Side-chain replacements in a nanobody against a fungal angio-associated migratory cell-like protein

An aspartate on a loop beside a stretch of beta strands marks the site studied here, on an angio-associated migratory cell-like protein from a fungus of uncertain classification. All structures and effects on binding come from computation, not experiment.

Target sequence, possibly a single domain: MPLAATGSVDGSIAIWDVSTLRLRHAVSHDDAVTKLQWHANTPLFTSVSADRTVRCWDGRTGAMRLQRSGHQDTILDLAVSRDGTRIVTASDDGTCLVFKGVEP

Starting nanobody: QVQLQESGGGLVQPGGSLRLSCAASGRGFSRWNLGWFRQAPGKGREFVASINGSGGSTDYTDSVKGRFTISRDNAKNTMYLQMNNLKPEDTATYYCARIVAGVTVYTEATVTHWGQGTQVTVSS

Backbone model:
């Protein structure tokens, strides 16, 4: 899948076709996007935000596949397991959480 | 949750003026890139004007330059389009839109949120 995703401090996420450099989809969080990561060998990516949510997106369609809440402050970092079933996050609330991700 | 609601459309004679408003809800309005698109019957939505978060950078499609002015009031979470010297070809449904950051070409695909639209009809 020749897709790329870019997140912004205004909370918007652009999904690009790398081969044509054309924008395919525009999606968003409700506050700054702090990190995003593609799930290995899939068209899915997960983003985290100052809005304290974790969102997983289908890069082909722009559809949100899941949203997870639980952090009390900005989420700063994330890691997605190789099979996409676990998402680990770190937050300014002083905690790390493990969320259930999207089943393969 | 981001919501956008247009107002100010109507019927006007050629040469007349209208001012459209877009009331927004949601955190971070002052950081959003915003714009207006319009859709004539049987056509896709086309870009009209854009404005960045501070209001210091604006852009317009060629057919409206010098006649339309986009502006925003971040204290009121509201964006405006002042439309002067209206022509029959300006007849369309006008949509306010939140535009993804980092684009220089404005299409429907660059929009994260749409308003419901307001009708502008220019007819004698």
């Amino acid at each position: 899948m020749p897709l790329a995703a870019t997140g912004s401090v205004d909370g918007s996420i652009a999904i690009w076709d790398v081969s044509t450099l054309r924008l395919r989809h525009a999606v968003s969080h409700d506050d700054a996007v702090t990190k995003l990561q593609w799930h290995a060998n899939t068209p899915l990516f997960t983003s985290v935000s100052a809005d304290r949510t974790v969102r997983c997106w289908d890069g082909r369609t722009g559809a949100m596949r899941l949203q997870r809440s639980g952090h009390q402050d900005t989420i700063l970092d994330l890691a997605v397991s190789r099979d996409g079933t676990r998402i680990v996050t770190a937050s300014d609330d002083g905690t790390c959480l493990v969320f259930k991700g999207v089943e393969p | 949750q981001v919501q956008l609601q247009e107002s100010g459309g109507g019927l006007v004679q050629p040469g007349g003026s209208l001012r459209l408003s877009c009331a927004a809800s949601g955190r971070g309005f002052s950081r959003w890139n915003l714009g207006w698109f319009r859709q004539a019957p049987g056509k896709g939505r086309e870009f009209v004007a854009s404005i960045n978060g501070s209001g210091g950078s604006t852009d317009y499609t060629d057919s409206v330059k010098g006649r339309f002015t986009i502006s925003r009031d971040n204290a009121k979470n509201t964006m405006y389009l002042q439309m002067n010297n209206l022509k029959p070809e300006d007849t369309a449904t006008y949509y306010c839109a939140r535009i993804v950051a980092g684009v220089t070409v404005y299409t429907e695909a660059t929009v994260t949120h749409w308003g419901q639209g307001t009708q502008v009809t220019v007819s004698s």

Numbering is sequential along each chain, not by an antibody scheme. The aspartate is target Asp10, which the binder approaches with its CDR1 and CDR3 loops. Every replacement is made in the binder, on the running best, which is initially the starting design.

The first candidate changes Asn33 to Gly and Arg98 to Lys. Asn33 grazes target Asp10, and Arg98 hydrogen-bonds to the backbone of that aspartate. Computationally, this binder compares very unfavorably with the running best. It has no reliable placement on the target. Glycine may loosen CDR1, but its effect cannot be separated from that of the lysine.

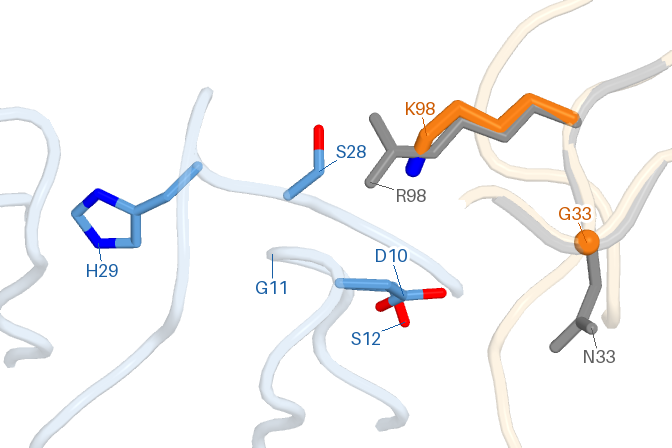
Arg98 to Lys and Asn33 to Gly, overlaid on the earlier pose near target Asp10 and Ser12, with old side chains gray, new ones orange and target residues blue. These views use one predicted model apiece and draw its polar contacts as dashes; the discussion ignores those that don't recur across predictions.

The next candidate changes Asn33 to Ser, Ala101 to Asp and His113 to Tyr. The backbone of Ala101 hydrogen-bonds to target Ser12, while Asn33 and His113 lightly touch target Asp10 and Ser28, respectively. In this model, the replacements appear to leave the binder worse at binding. It adopts a different pose, with Asp101 brushing target Ser69 and Phe99 and neither Ser33 nor Tyr113 in steady contact. A negative charge may be unwelcome near target Asp10.

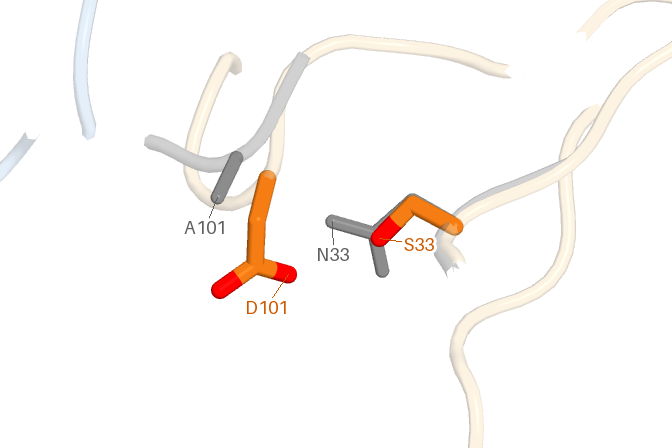
Ala101 to Asp and Asn33 to Ser, with the old binder overlaid on the new pose and no target residue close enough to draw.

Ala101 to Asp is then combined with Val103 to Trp and His113 to Ser. Besides the backbone bond from Ala101 to target Ser12, the old residues offer only light contacts: Val103 with target Trp16 and Leu23, and His113 with target Ser28. Given these replacements, the binder will likely bind much worse. No dependable pose emerges. Charge repulsion and crowding by the large tryptophan are both plausible causes.

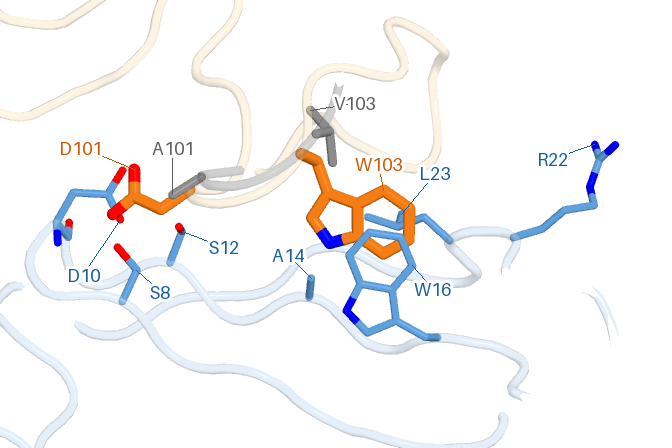
Ala101 to Asp and Val103 to Trp, overlaid on the earlier pose near target Asp10, Ser12, Trp16 and Leu23.

Another candidate changes Gly56 to Ser, Tyr106 to Phe and Thr110 to Ser. Only Thr110 reaches the target, skimming Leu23 and Ala26. Predicted binding after these replacements is tentatively improved, and the candidate becomes the running best, carrying all three forward. Ser110 keeps the same light contacts, and Ser56 and Phe106 make no steady ones, but binder Val103 now packs against target Leu23. CDR3 may settle differently, although the contacts do not identify which replacement helps.

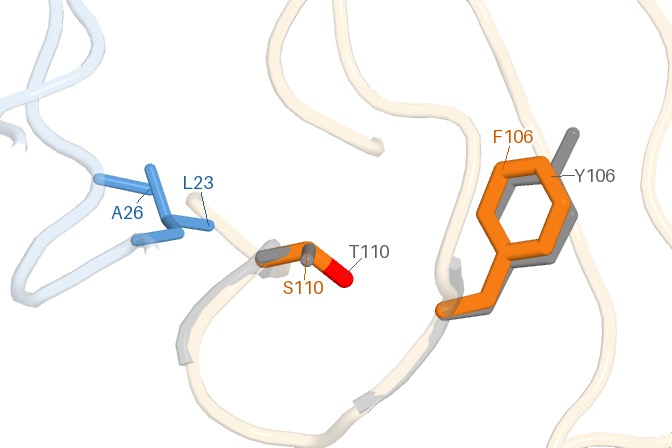
Thr110 to Ser and Tyr106 to Phe, with target Leu23 and Ala26.

Arg27 to Tyr, Arg31 to Asn and Val111 to His follow. Arg27 lies lightly against target Asp30 and Asp31, and Val111 against target Ala26. Arg31 forms a salt bridge with target Asp31, packs on target Asp10 and hydrogen-bonds to the backbone of target Val9. The prediction is that the changes make the binder far weaker. Its position becomes uncertain, perhaps because both positive charges facing the acidic loops are removed together.

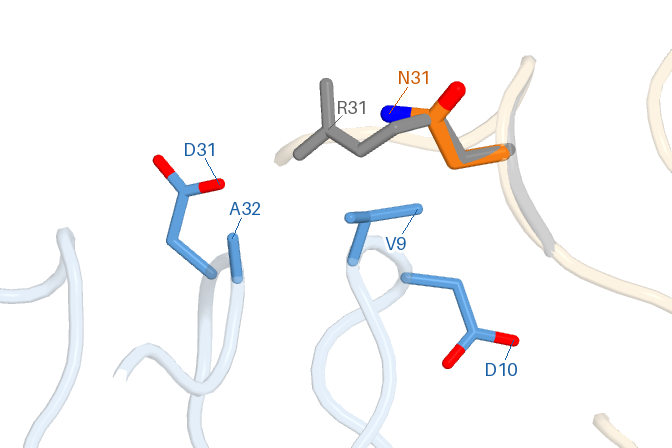
Arg31 to Asn, overlaid on the earlier pose near target Val9, Asp10 and Asp31.

The next candidate changes Ala101 to Pro, Ala109 to Ile and Ser110 to Val. Ala101 supplies the backbone bond to target Ser12, Ala109 skims target Leu23 through Ala26, and Ser110 grazes target Leu23 and Ala26. In the computation, this binder binds far less favorably than the running best. No credible pose is found. Proline lacks an amide hydrogen and restricts the backbone, so it may disrupt the bond to Ser12, though the other replacements could contribute.

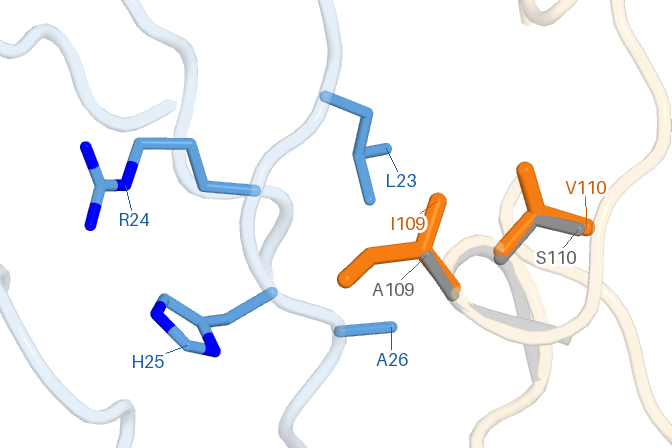
Ala109 to Ile and Ser110 to Val, with target Leu23, Arg24, His25 and Ala26.

Arg31 to Met is paired with Val103 to Leu. Arg31 engages target Val9, Asp10 and Asp31, and Val103 rests against target Trp16 and Leu23. The modelled binder appears worse at binding. Met31 packs on target Val9 and Asp10 without the hydrogen bond or salt bridge, and Leu103 keeps the valine's partners. Binder Thr112 gains target Ser28, while binder Val100 loses target Ile13. The flexible methionine may offer too little in exchange for the polar contacts.

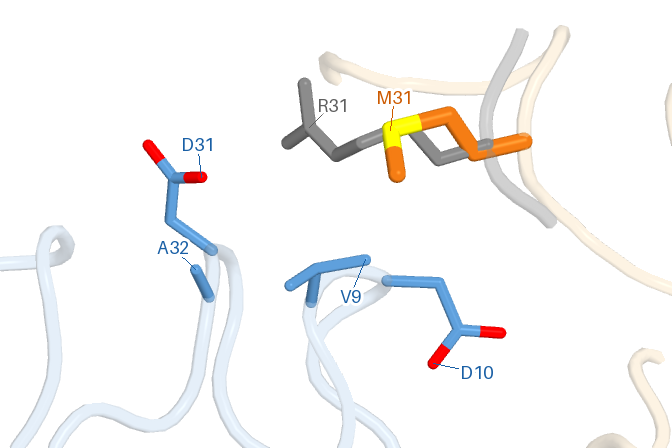
Arg31 to Met, with target Val9, Asp10 and Asp31.

Arg98 to Asn, Ala101 to Leu and Thr112 to Leu come next. Arg98 bonds to the backbone of target Asp10, Ala101 bonds to target Ser12, and Thr112 packs on target Ala26 and Val27. With these replacements, much worse binding is expected. The binder finds no settled orientation. Asparagine is short and uncharged and may not reach Asp10, while the leucines may be too bulky against the strands.

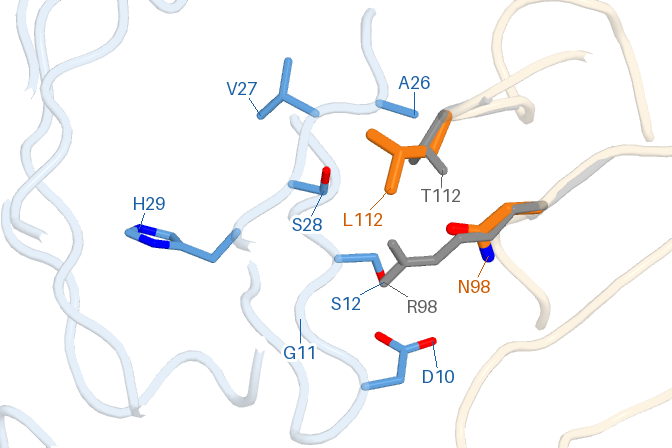
Thr112 to Leu and Arg98 to Asn, overlaid on the earlier pose near target Asp10, Ala26 and Val27.

Another candidate changes Arg98 to Lys and Ser110 to Met. The arginine holds the backbone of target Asp10, and the serine just reaches target Leu23 and Ala26. Predicted binding is sharply reduced, and the pose is unreliable. Lysine conserves the charge, whereas methionine puts a long side chain in place of a small one, so crowding at position 110 is a possible but unisolated cause.

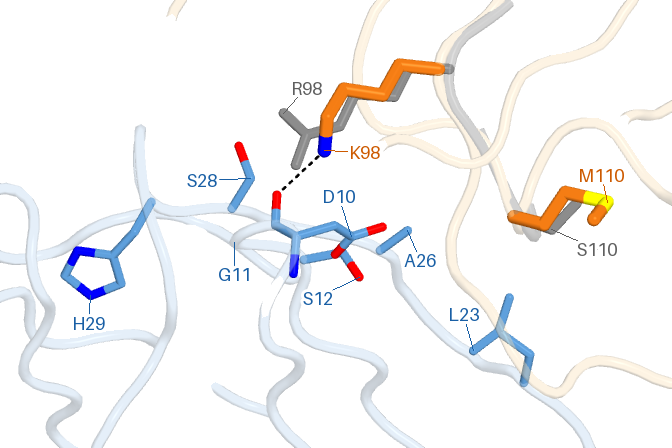
Arg98 to Lys and Ser110 to Met, with target Asp10, Leu23 and Ala26.

Arg27 to Lys, Arg31 to Leu and Arg98 to His are then made together. Arg27 grazes target Asp30 and Asp31, Arg31 engages target Val9, Asp10 and Asp31, and Arg98 bonds to the Asp10 backbone. According to the prediction, the replacements make the binder bind far worse. It cannot be placed with confidence. Leucine is neutral and histidine mostly so, which probably weakens attraction to the acidic loops.

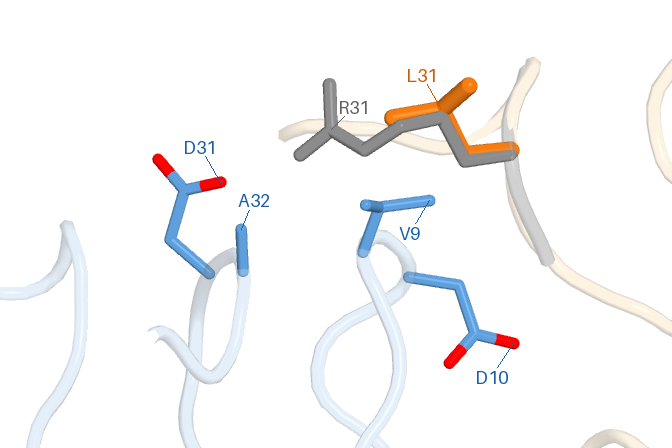
Arg31 to Leu, overlaid on the earlier pose near target Val9, Asp10 and Asp31.

The next candidate changes Arg98 to Ser and Val103 to Trp, altering the hydrogen-bond partner of target Asp10 and a residue packed on target Trp16 and Leu23. Computationally, it binds much less favorably than the running best. Again no pose is trustworthy. Serine lacks arginine's reach and charge, and tryptophan may overfill the space beside target Trp16.

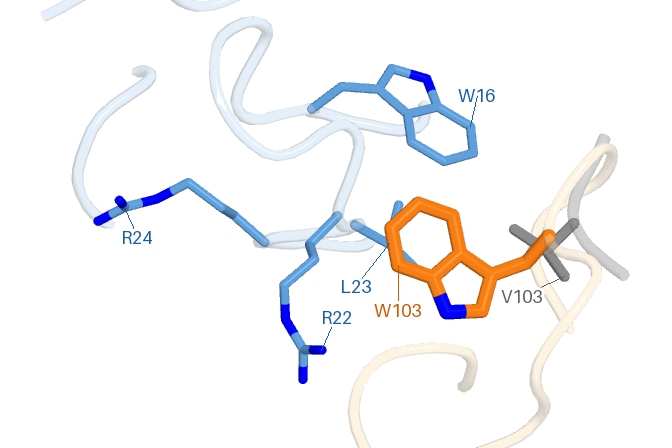
Val103 to Trp, overlaid on the earlier pose near target Trp16 and Leu23.

Val100 to Pro and Ala101 to Pro alter neighboring CDR3 residues. Val100 covers target Ser12, Ile13, Ala14 and Ala26, and Ala101 bonds to Ser12. In this model, the pair appears to leave the binder far worse at binding. Pro100 loses target Ile13, and Pro101 packs on target Ser8 without the bond to Ser12. Binder Ala109 gains a backbone bond with target Ala26, but binder Arg31 loses its bond to target Val9 and its packing on Asp10, and binder Val103 leaves target Trp16. Consecutive prolines probably distort CDR3 enough to unsettle distant contacts.

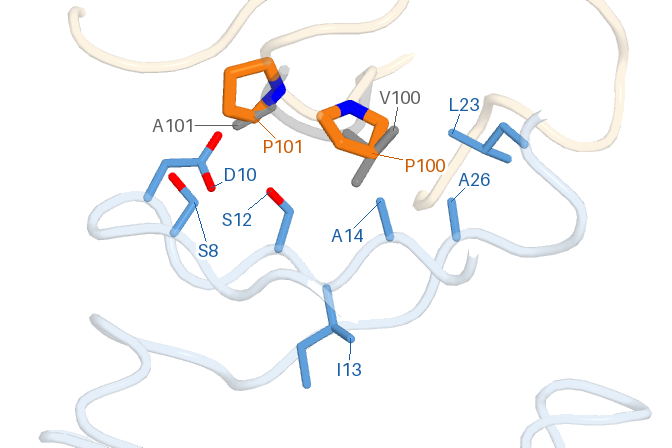
Val100 to Pro and Ala101 to Pro, with target Ser8, Ser12, Ile13, Ala14 and Ala26.

Ile99 to Val, Val100 to Tyr and Val103 to Ile follow. Ile99 grazes target Asp10, Val100 sits on target Ser12 through Ala14 and Ala26, and Val103 meets target Trp16 and Leu23. A binder given these replacements is predicted to bind much worse. No convincing pose results. Tyrosine is the largest change and may not fit where valine lies close against the strands.

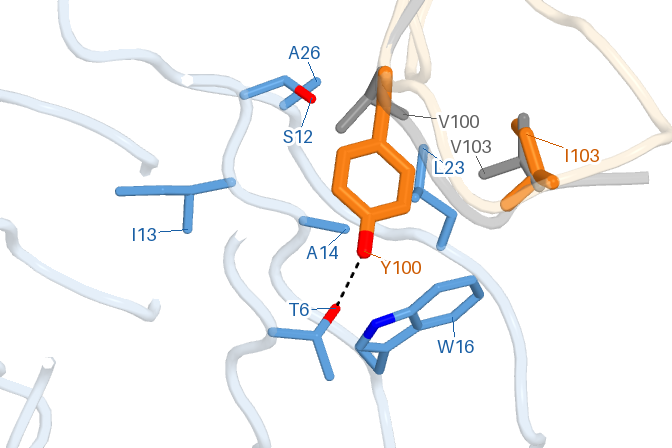
Val100 to Tyr and Val103 to Ile, with target Ser12, Ala14, Trp16, Leu23 and Ala26.

Another candidate changes Ala101 to Thr and Ala109 to Ile. Ala101 bonds to target Ser12 through its backbone, and Ala109 skims target Leu23 through Ala26. Predicted binding is tentatively improved, and both replacements enter the running best. Thr101 keeps the backbone bond, packs on target Ser8 and hydrogen-bonds to target Asp10. Ile109 packs on target Leu23 and Arg24, although binder Val103 loses target Trp16. A small hydroxyl-bearing side chain seems to suit the aspartate, and a larger hydrophobic one the leucine, but their shares of the gain are unknown.

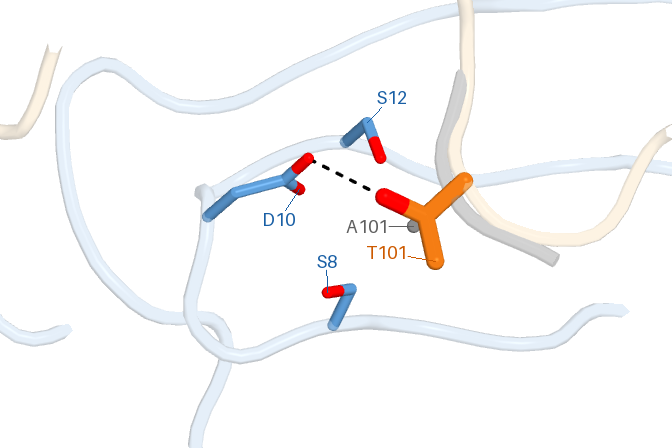
Ala101 to Thr, with target Ser8, Asp10 and Ser12.

The next candidate changes Ser30 to Tyr, Thr101 to Ala and Thr112 to Val. Ser30 has no steady contact, Thr101 engages target Ser8, Asp10 and Ser12, and Thr112 packs on target Ala26 and Val27. The computed effect is that the binder binds far worse. The pose shifts: the Ala101 backbone bonds to target Arg55, Val112 brushes target Gln67, and Tyr30 finds no lasting partner. Binder Arg27 loses its salt bridge to target Asp31, and binder Arg31 and Val100 lose packing on target Val9 and Ile13, respectively. Removing the threonine hydroxyl may contribute, but earlier designs held the site with Ala101, so that is an incomplete explanation.

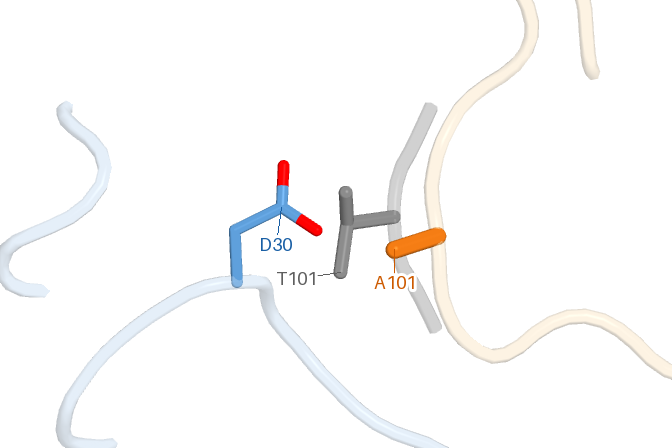
Thr101 to Ala, with the old binder overlaid on the new pose near target Asp30.

Arg31 to Tyr, Arg98 to Lys and Thr112 to Val are then combined. Arg31 packs on target Val9 and Asp10, bonds to the Val9 backbone and forms a salt bridge with target Asp31. Arg98 has a backbone hydrogen bond and a salt bridge to target Asp10, and Thr112 rests on target Ala26 and Val27. Computationally, this binder compares favorably with the running best and replaces it, carrying all three changes forward. Tyr31 keeps only the packing. Lys98 keeps the backbone bond and packs on Asp10, and Val112 extends to target Ser28. Binder Trp32 gains target Asp10, while binder Ile109 loses target Arg24. Closer packing around Asp10 may outweigh the lost polar contacts. Lys98 and Val112 are evidently tolerated here, suggesting that their earlier results depend on the accompanying residues.

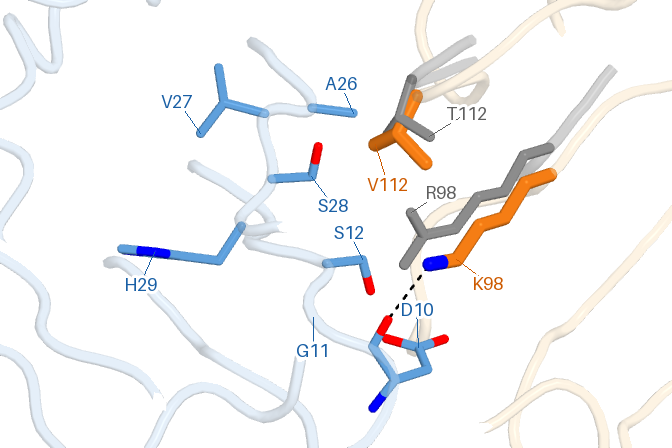
Thr112 to Val and Arg98 to Lys, with target Asp10, Ala26, Val27 and Ser28.

Arg27 to Lys is paired with Ile99 to Leu. Arg27 packs on target Asp31 and forms a salt bridge with it, and Ile99 grazes target Asp10. In this model, the binder appears no better or worse at binding, so the running best stays. Lys27 keeps the packing without the salt bridge, and Leu99 lightly touches target Asp10 and Ser12. Binder Val103 regains target Trp16, while binder Lys98 loses packing on target Asp10 and binder Val100 on target Ile13 and Leu23. Conserved charge and size may account for the similar result.

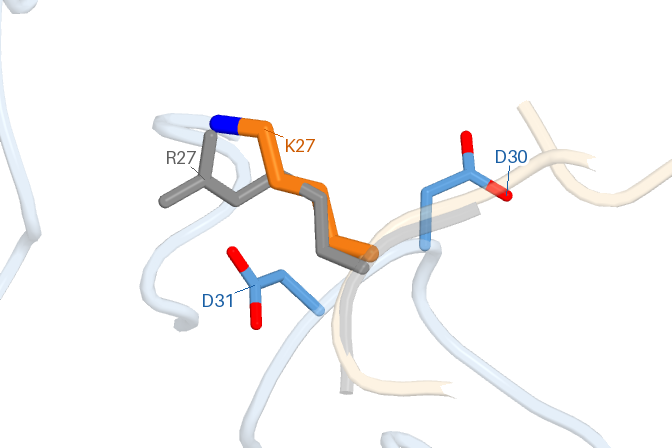
Arg27 to Lys, with target Asp30 and Asp31.

Another candidate changes Asn33 to Arg, Ser110 to Ile and His113 to Pro. Asn33 skims target Asp10, Ser110 skims target Leu23 and Ala26, and His113 now hydrogen-bonds to target Ser28. With these replacements, the binder will likely bind much worse. Its placement is unresolved. Proline cannot supply histidine's side-chain chemistry, and the larger residues at positions 33 and 110 may crowd the loops.

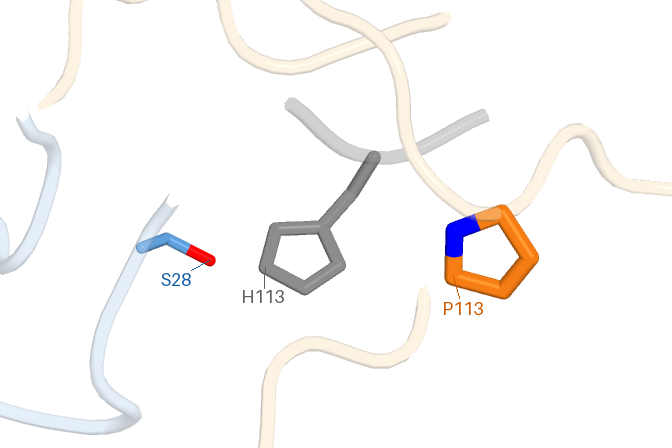
His113 to Pro, overlaid on the earlier pose near target Ser28.

Arg27 to Pro, Asn33 to Ile and Val103 to Ile follow. Arg27 forms its salt bridge with target Asp31, Asn33 grazes target Asp10, and Val103 packs on target Leu23. Predicted binding is greatly reduced. Pro27 packs on Asp31 without a salt bridge, Ile33 still only grazes Asp10, and Ile103 reaches target Trp16 as well as Leu23, while binder Ile109 loses that leucine. These modest shifts do not fully explain the drop, which may reflect lost charge or an altered CDR1 shape.

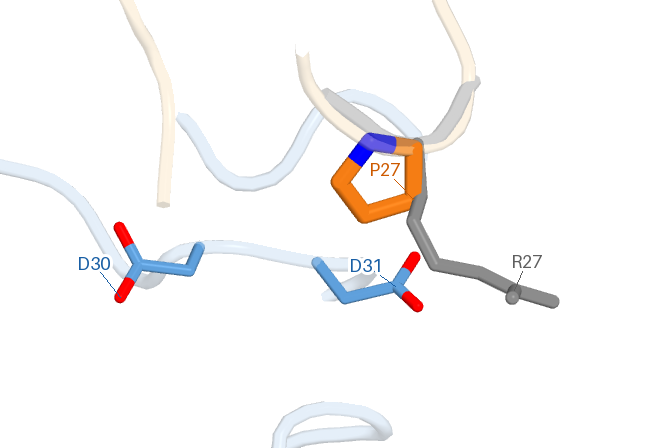
Arg27 to Pro, with target Asp30 and Asp31.

The best design overall carries Arg31 to Tyr, Gly56 to Ser, Arg98 to Lys, Ala101 to Thr, Tyr106 to Phe, Ala109 to Ile, Thr110 to Ser and Thr112 to Val. It is predicted to bind far better than the starting design, with a confidently modelled interface.

Final nanobody: QVQLQESGGGLVQPGGSLRLSCAASGRGFSYWNLGWFRQAPGKGREFVASINGSGSSTDYTDSVKGRFTISRDNAKNTMYLQMNNLKPEDTATYYCAKIVTGVTVFTEISVVHWGQGTQVTVSS

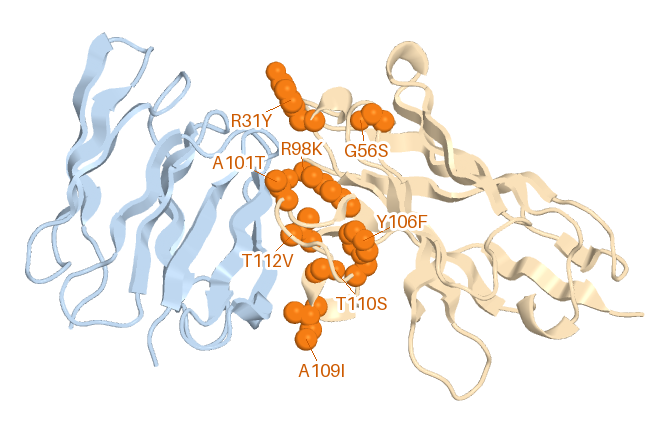
The final complex, with the target pale blue, the binder pale orange and side chains that differ from the start as orange spheres.

The predictions favor a binder that surrounds target Asp10, using a long, positively charged side chain at position 98, a small hydroxyl-bearing one with a free backbone amide at 101, and aromatic packing from Tyr31 and Trp32. Arginine or lysine at binder position 27 suits target Asp31. Across the strands, the predictions favor compact hydrophobic residues: binder Val100 over target Ser12 through Ala14, Val103 and Ile109 against target Leu23, and Val112 along target Ala26 through Ser28, with binder His113 bonding to that serine.

Because replacements are made in groups, the cautions are inferences. The predictions favor keeping binder Asn33, which is replaced only in candidates that fare worse, and a small residue at position 110. They disfavor proline in the contacting loops, aspartate or leucine at 101, large aromatics at 100 or 103, and loss of the positive charge at 98.